Side-chain swaps in a minibinder against FabZ

The target is the 3-hydroxyacyl-[acyl-carrier-protein] dehydratase FabZ from Fibrobacteraceae.

Target sequence: MSLLESLPKPEKEGAIVDFAGILELLPHRYPFLLVDKVISLDEETKTIVCQKNVSFNEPFFSGHFPQEPVMPGVLQVEAMAQAGCVMMYLLHEENKDKRPAFMGVDNCRFRKPVRPGDILTIEATETRYRRGLGTLNARVSVDGVLVSECTIMAMMV

Starting sequence of the 66-residue binder: GREEELFVAIAKFAEQLEKKNGNVFSALRLLSFFRSGDKEKLAKRAKKLAKRNGIEIDEKLEKYLF

Predicted complex (target, then binder):
């Protein structure tokens, strides 16, 4: 039985892993957990698509900024990293008892602000993987428009 | 709660690092150390980065770390 098959089945269509499954895959908890569900995983292209809903009630909007709430770019990169971590667990099940450690982040671009009410589509593609070290190209879009992107290197330790 | 306030303080610090010199990697490492409860690494790293970049550490975060 694959790891994916062992997770709670999503209650609704439109996800292969819902939030109950995310809680089983990731050790992150409130307020650090920034991935709500997995929409799809393509094992051939090694690409995961995750979703995060952005609500004004999130703590990182506290004082950021009173007349123009904007999700910090570094937290968008963190969300991309968490999506990548989910994929690395699902594609490389030998890592299920390991934790990711950041080894590098390159080519970060923050193209458009993210605001309360946005639904983030988080896409990550594993371009290299060897002995627990993964390289991921990641991007966030809102309504089909690219808002941020980066390249992430992480080691499963 | 207190953990939310500390998270906000760390996130603000991380964003200031990113905006000041584009150091996203250090920013993410600080978040990771805080999440894992690695208080010693977080304190050492935050102190060095704050001094180097002229960034003030929020009072609640400073009390937590030092």
């Amino acid at each position: 039985m694959s790891l994916l098959e062992s997770l709670p089945k999503p209650e609704k269509e439109g996800a292969i892993v819902d939030f109950a499954g995310i809680l089983e895959l990731l050790p992150h908890r409130y307020p650090f957990l920034l991935v709500d569900k997995v929409i799809s995983l393509d094992e051939e292209t090694k690409t995961i698509v995750c979703q995060k809903n952005v609500s004004f009630n999130e703590p990182f909007f506290s004082g950021h900024f009173p007349q123009e709430p904007v999700m910090p770019g570094v937290l968008q990169v963190e969300a991309m990293a968490q999506a990548g971590c989910v994929m690395m667990y699902l594609l490389h099940e030998e890592n299920k008892d390991k934790r990711p450690a950041f080894m590098g982040v390159d080519n970060c671009r923050f193209r458009k602000p993210v605001r309360p009410g946005d639904i983030l589509t988080i896409e990550a593609t594993e371009t290299r993987y060897r002995r627990g070290l993964g390289t991921l190209n990641a991007r966030v879009s809102v309504d089909g428009v690219l808002v941020s992107e980066c390249t992430i290197m992480a080691m499963m330790v | 709660g207190r953990e939310e306030e500390l998270f906000v303080a760390i996130a603000k610090f991380a964003e200031q690092l990113e905006k000041k010199n584009g150091n996203v990697f250090s920013a993410l490492r600080l978040l990771s150390f805080f999440r894992s409860g690695d208080k010693e690494k977080l304190a050492k790293r935050a102190k060095k980065l704050a001094k180097r970049n002229g960034i003030e550490i929020d009072e609640k975060l400073e009390k937590y770390l030092f």

All structures and binding changes described here are computed predictions, not measurements.

1. The first variant swaps F34→L in binder helix 2, where the phenylalanine rests against target loop residue F32. Predicted verdict: a gain over the starting design. Leucine keeps that contact, while binder L28 loses touch with target V105. An aromatic ring appears unnecessary here, although the contacts do not explain the improvement. The variant becomes the template, the best design so far, on which further swaps are made.

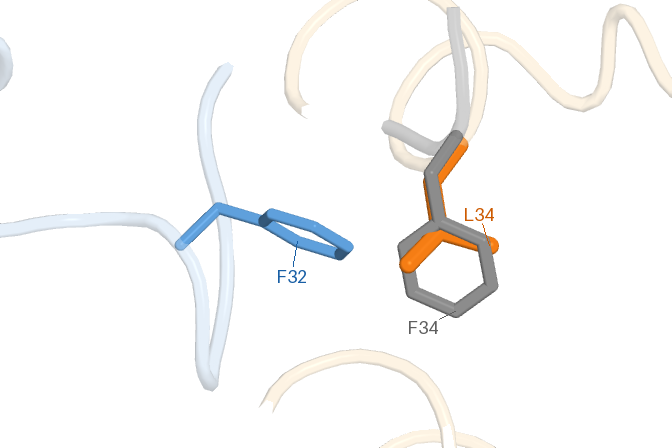
F34→L beside target F32, with the old side chain in gray, the new one in orange and target residues in blue. Each close-up shows one of several predicted models, with close polar atoms joined by dashes; some don't hold up in repeat predictions, and the text doesn't count them.

2. V8→I enlarges a helix 1 residue that touches target P59. The variant is annotated as lowering predicted affinity relative to the template. Isoleucine retains P59 and also reaches target S62, so the extra methyl group may crowd the site more than it fills it. V8 stays.

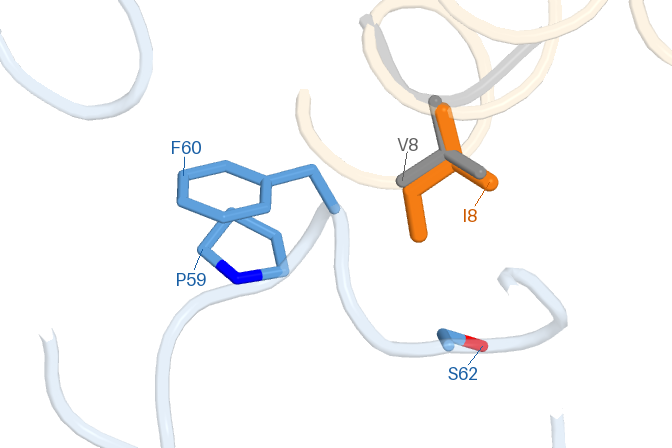
V8→I with target P59, F60 and S62.

3. F7→E and L34→G are made together. In helix 1, F7 sits among target P31, F32, P59, F60 and L75, and L34 also meets F32. Model output for the pair: severely impaired binding. The binder can no longer be placed reliably on the target. A charge in a nonpolar pocket and a flexible glycine in a helix are both plausible causes, and neither swap is kept.

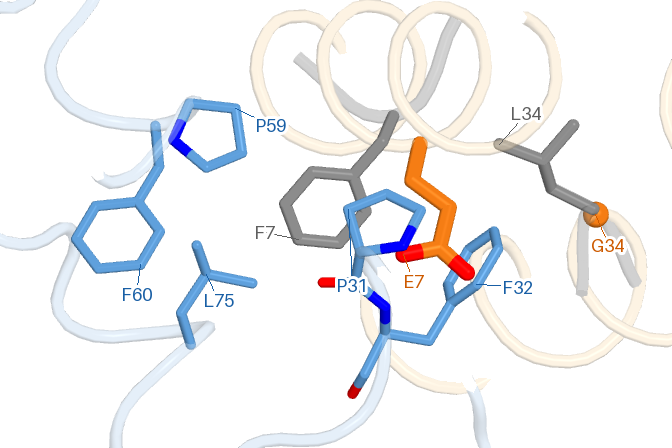
F7→E and L34→G laid onto the earlier design's pose, with target P31, F32, P59, F60 and L75.

4. A11→V alters a helix 1 alanine lying against target L75. The variant is predicted to bind better than the template. Valine holds L75 and adds target P72, probably filling nonpolar space that alanine leaves open. The template now carries F34→L and A11→V.

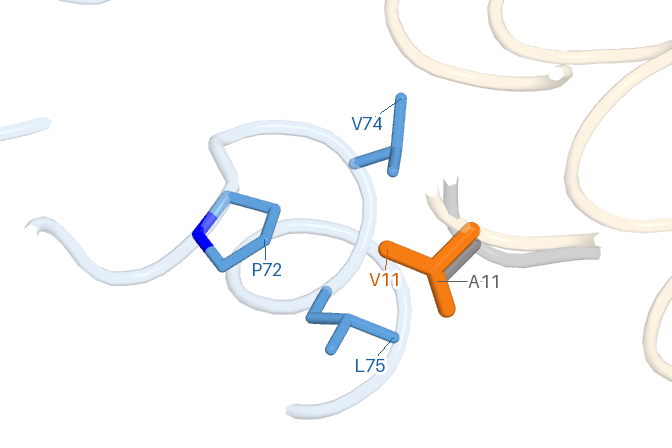
A11→V with target P72, V74 and L75.

5. E15→L is paired with L34→M. In helix 1, E15 hydrogen-bonds to target H64 and lies against both H64 and P72, while L34 touches target F32. The pair is worth noting for a large drop in predicted binding. Leucine meets the same two residues but cannot form the hydrogen bond, and methionine finds no lasting partner. Binder E18 also loses target V74 and F110. Either swap could be responsible, and both are discarded.

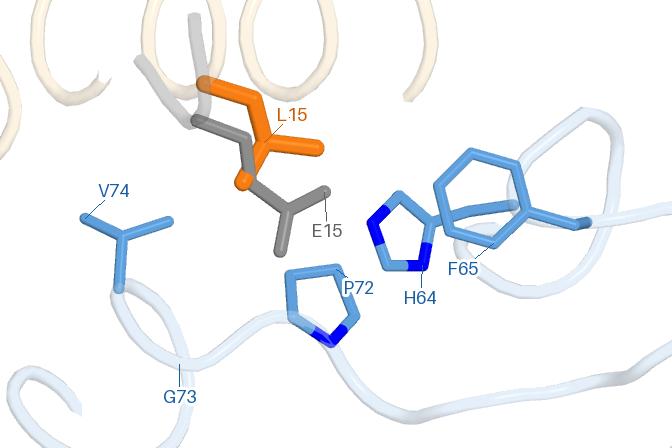
E15→L with target H64, F65, P72, G73 and V74.

6. L28→Y replaces a helix 2 leucine in contact with target V77, E78 and F102. Binding is likely to be much weaker than the template's. Tyrosine keeps all three partners and hydrogen-bonds to E78, but binder E18 again loses target V74 and F110. The larger ring may shift the binder at a cost the new bond cannot repay. L28 stays.

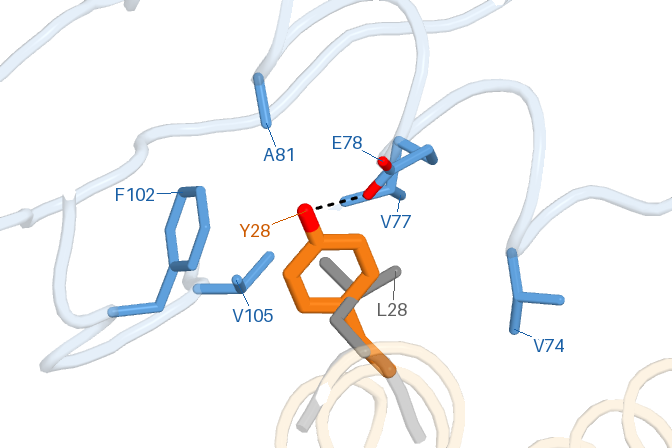
L28→Y with target V74, V77, E78, A81, F102 and V105.

7. F7→Y and L28→I change both helices. F7 occupies the target pocket of P31, F32, P59, F60 and L75, and L28 meets target V77, E78 and F102. Predicted verdict: a loss. Both replacements keep these partners, with tyrosine adding a hydrogen bond to the backbone of target P31 and isoleucine adding target V74. Burying a hydroxyl or altering the branching may be costly, but the two effects cannot be separated. The template stands.

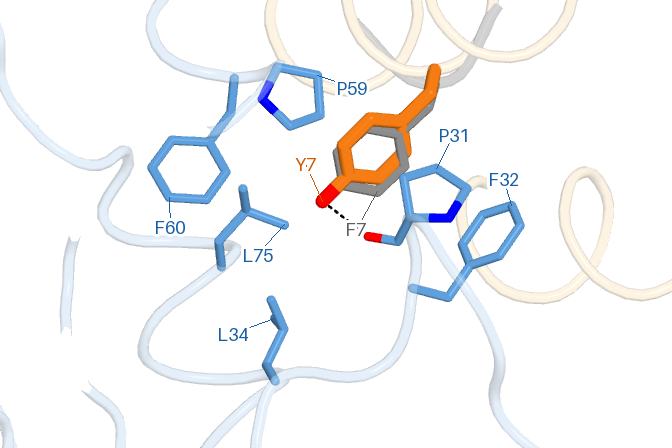
F7→Y with target P31, F32, L34, P59, F60 and L75.

8. A27→V enlarges a helix 2 alanine that only grazes target V74. The variant is annotated as strongly affinity-lowering in the prediction. Valine makes fuller contact with V74, and binder L28 and L31 pick up new target neighbours. Since the added contacts do not help, the branched side chain may be forcing helix 2 into a poorer fit. A27 stays.

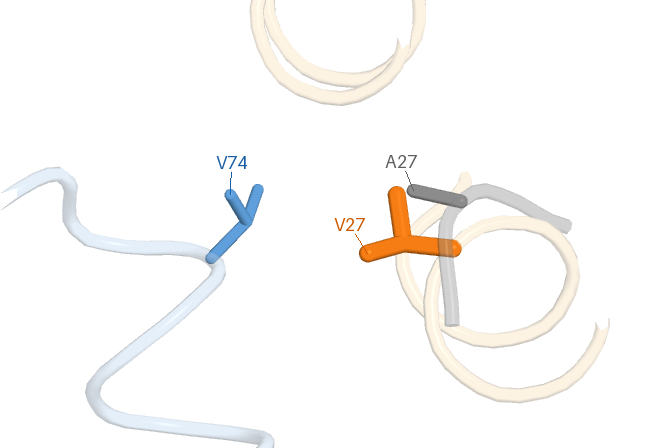
A27→V beside target V74.

9. F7→A removes the ring that lies among target P31, F32, P59, F60 and L75. Model output: greatly impaired binding, with no dependable placement of the binder. This swap alone is enough to unsettle the complex, which suggests that F7 is an anchor whose pocket must be filled. F7 is retained.

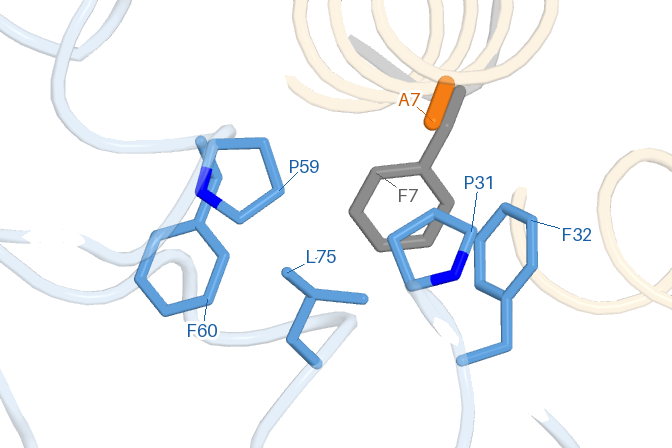
F7→A with target P31, F32, P59, F60 and L75.

10. R35→F changes a helix 2 arginine that touches target H28 and F32 and lies near the like charge of target R99. The variant performs worse than the template in the prediction. Phenylalanine keeps both contacts and adds target P27. Any relief from charge repulsion is apparently outweighed, perhaps because a rigid nonpolar ring suits this partly polar site poorly. The swap is dropped.

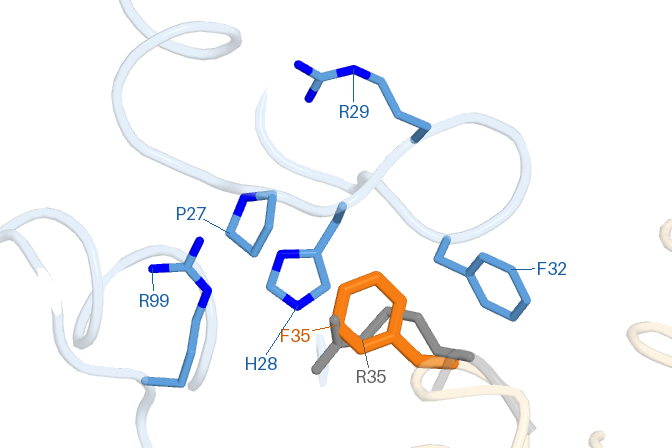
R35→F with target P27, H28, R29, F32 and R99.

11. R35→S shortens the same arginine, next to target H28, F32 and R99. This swap is notable for weakening modelled binding. Serine retains F32 but no longer reaches H28, so length probably matters. With phenylalanine also unfavorable, simply removing the positive charge does not seem sufficient. The template is unchanged.

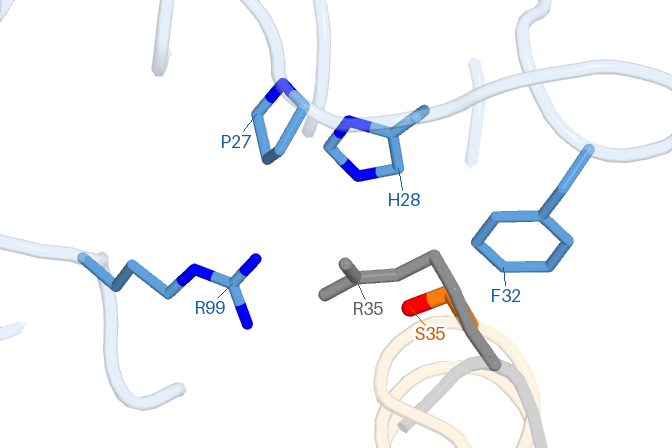
R35→S with target P27, H28, F32 and R99.

12. E15→L is now made alone, replacing the glutamate that hydrogen-bonds to target H64 and touches P72. Expected binding is far below the template's. Leucine still contacts both residues, but the hydrogen bond is gone and binder E18 loses target V74 and F110. This swap could therefore account for the loss in variant 5 without L34→M. The bond to H64 may help hold helix 1 in position, and E15 stays.

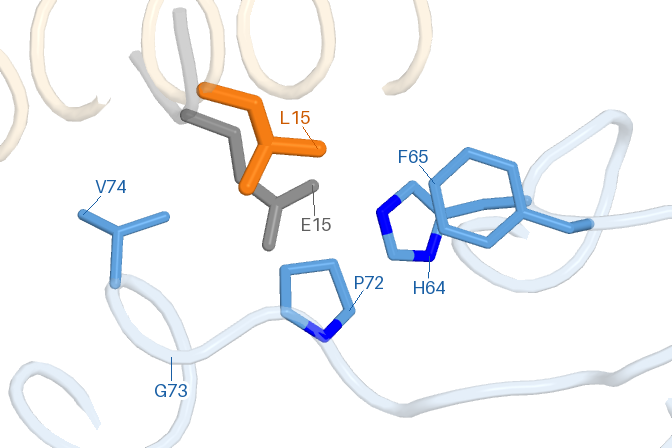
E15→L with target H64, F65, P72, G73 and V74.

13. E18→D removes one methylene from a helix 1 glutamate that lies against target V74 and F110. Predicted verdict: a large loss. Aspartate gives up V74 and only brushes F110. Because the charge is unchanged, reach is the likely issue, although aspartate's weaker preference for helices may contribute. E18 is retained.

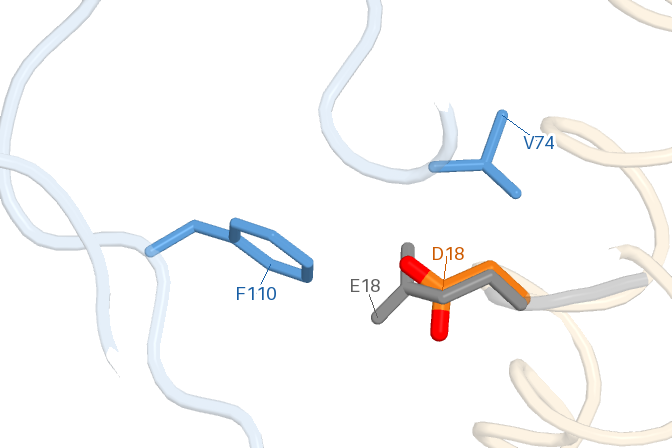
E18→D with target V74 and F110.

14. A14→M is combined with R35→Q. In helix 1, A14 makes marginal contact with target V74, while R35 touches target H28 and F32 close to R99. The variant is annotated as enhancing predicted affinity. Methionine settles against V74, glutamine keeps H28 and F32 without a positive charge, and binder L31 gains target F32 and E78. Better filling and reduced repulsion are both plausible, but neither swap can be credited alone. Both enter the template.

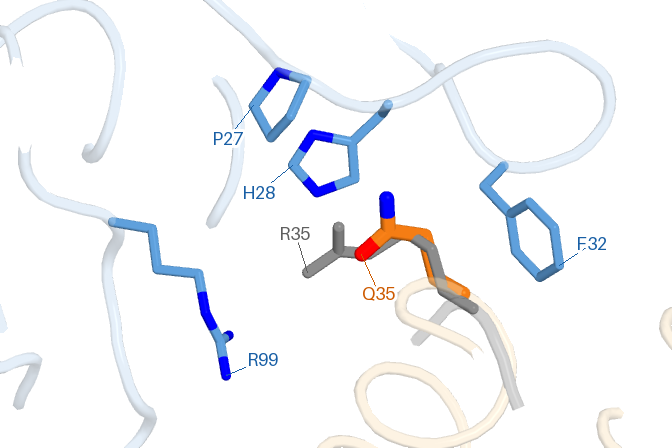
R35→Q with target P27, H28, F32 and R99.

15. V24→M lengthens a helix 2 valine that meets target V77, V105 and C108. Model output: impaired binding relative to the new template. Methionine adds target V74 and F110, but binder E18 loses F110 and binder F25 loses target V105. The longer chain seems to compete with its neighbours for surface they already cover. V24 stays.

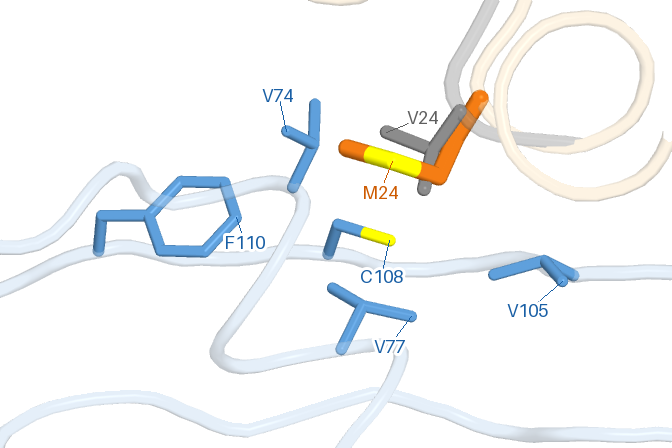
V24→M with target V74, V77, V105, C108 and F110.

16. L28→Y is made on the updated template, where the leucine still touches target V77, E78 and F102. The variant is modelled to perform much worse than the template. This time tyrosine hydrogen-bonds to the backbone of target V74, while binder V24 loses target V77 and V105, and binder E18 loses target F110. As in variant 6, the ring appears to disturb the surrounding fit, and it is not kept.

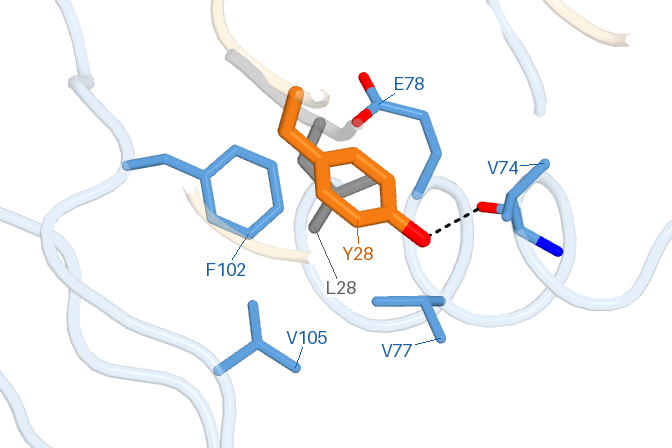
L28→Y with target V74, V77, E78, F102 and V105.

17. F25→I replaces a helix 2 ring lying along the target strand formed by F102, M103, G104 and V105. The swap is of interest because predicted binding stays about the same. Isoleucine covers the same stretch, and binder R29 gains a hydrogen bond to the backbone of target F102. The strand seems to accept either an aromatic or an aliphatic partner. With no clear advantage to the swap, F25 remains.

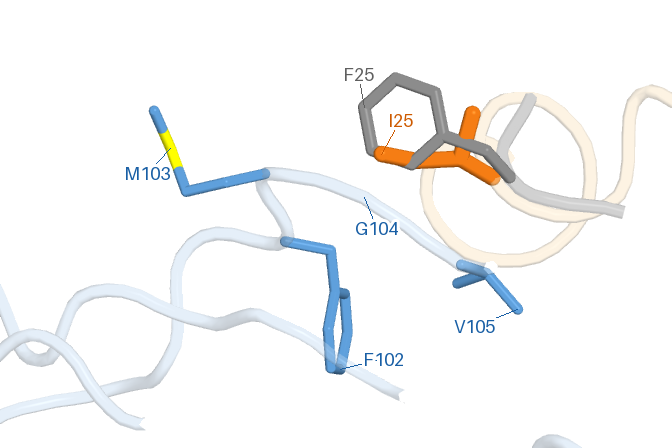
F25→I with target F102, M103, G104 and V105.

18. M14→I is paired with Q35→R. M14 rests on target V74, and Q35 touches target H28 and F32. Binding is likely to be far poorer than the template's. Both new residues keep those partners, but target contacts are lost elsewhere: binder E15 with H64, binder E18 with F110 and binder F25 with V105. Isoleucine's branching near the backbone may displace helix 1, or the restored charge may be unfavorable. The pair does not distinguish these explanations and is discarded.

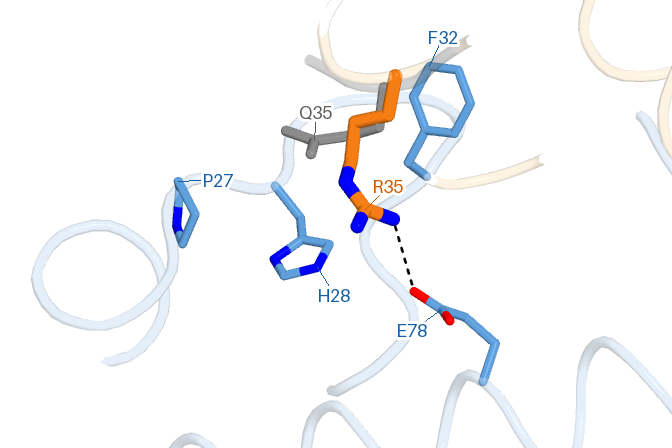
Q35→R with target P27, H28, F32 and E78.

19. K19→Y accompanies L28→Y. In helix 1, K19 has no persistent contact with the target, whereas L28 meets target V77, E78 and F102. Predicted verdict: a large loss. Y19 likewise finds no stable partner, Y28 gives up E78, and binder V24 loses target V77, V105 and C108. The result resembles those for L28→Y alone, so that swap probably suffices to explain it, leaving the effect of K19→Y unknown. Neither is kept.

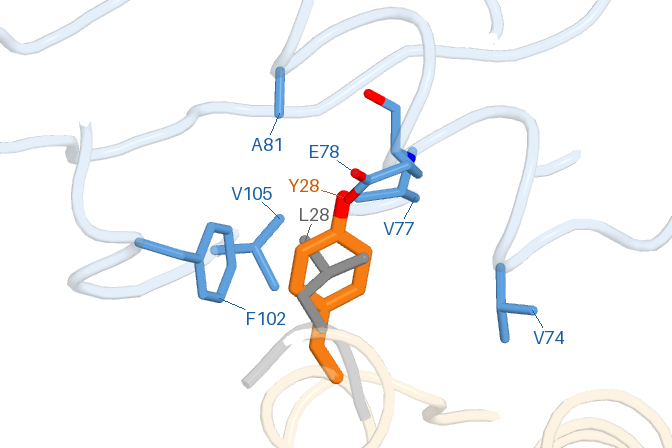
L28→Y with target V74, V77, E78, A81, F102 and V105.

The best design overall is variant 14, which carries A11→V, A14→M, F34→L and R35→Q. Its modelled interface is confident, and it is predicted to bind far better than the starting design.

Final sequence: GREEELFVAIVKFMEQLEKKNGNVFSALRLLSFLQSGDKEKLAKRAKKLAKRNGIEIDEKLEKYLF

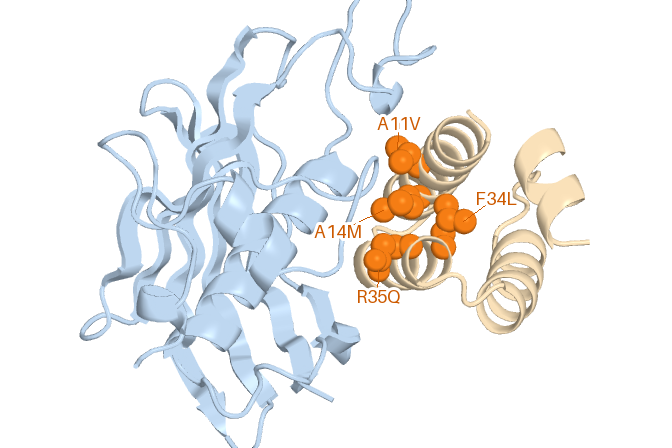
The final complex, with the target in pale blue, the binder in pale orange and side chains that differ from the start as orange spheres.

Against FabZ, the predictions favor a closely fitted, largely nonpolar interface on two binder helices. On helix 1, they favor phenylalanine at position 7 for the target pocket of P31, F32, P59, F60 and L75, valine at 8 beside target P59, and valine at 11 against target P72 and L75. Glutamate suits position 15, where it hydrogen-bonds to target H64, and position 18, where it is long enough to reach target V74 and F110. Binder E4 also hydrogen-bonds to target Y30, though its contribution is untested.

On helix 2, the predictions favor compact residues facing target V74, V77 and their neighbours: valine at 24, alanine at 27 and leucine at 28. Position 25 accepts phenylalanine or isoleucine along the target strand, and leucine at 34 suits target F32. The long, neutral glutamine at 35, beside target H28 and F32, is favored together with helix 1 methionine at 14 against target V74, although their separate contributions are unresolved.

The changes to avoid are emptying the pocket around binder F7, making E15 nonpolar, shortening E18, placing phenylalanine or serine at 35, and adding bulk at 8, 24, 27 or 28. An extra contact or hydrogen bond often accompanies weaker predicted binding here, particularly when neighbouring binder residues lose their own contacts.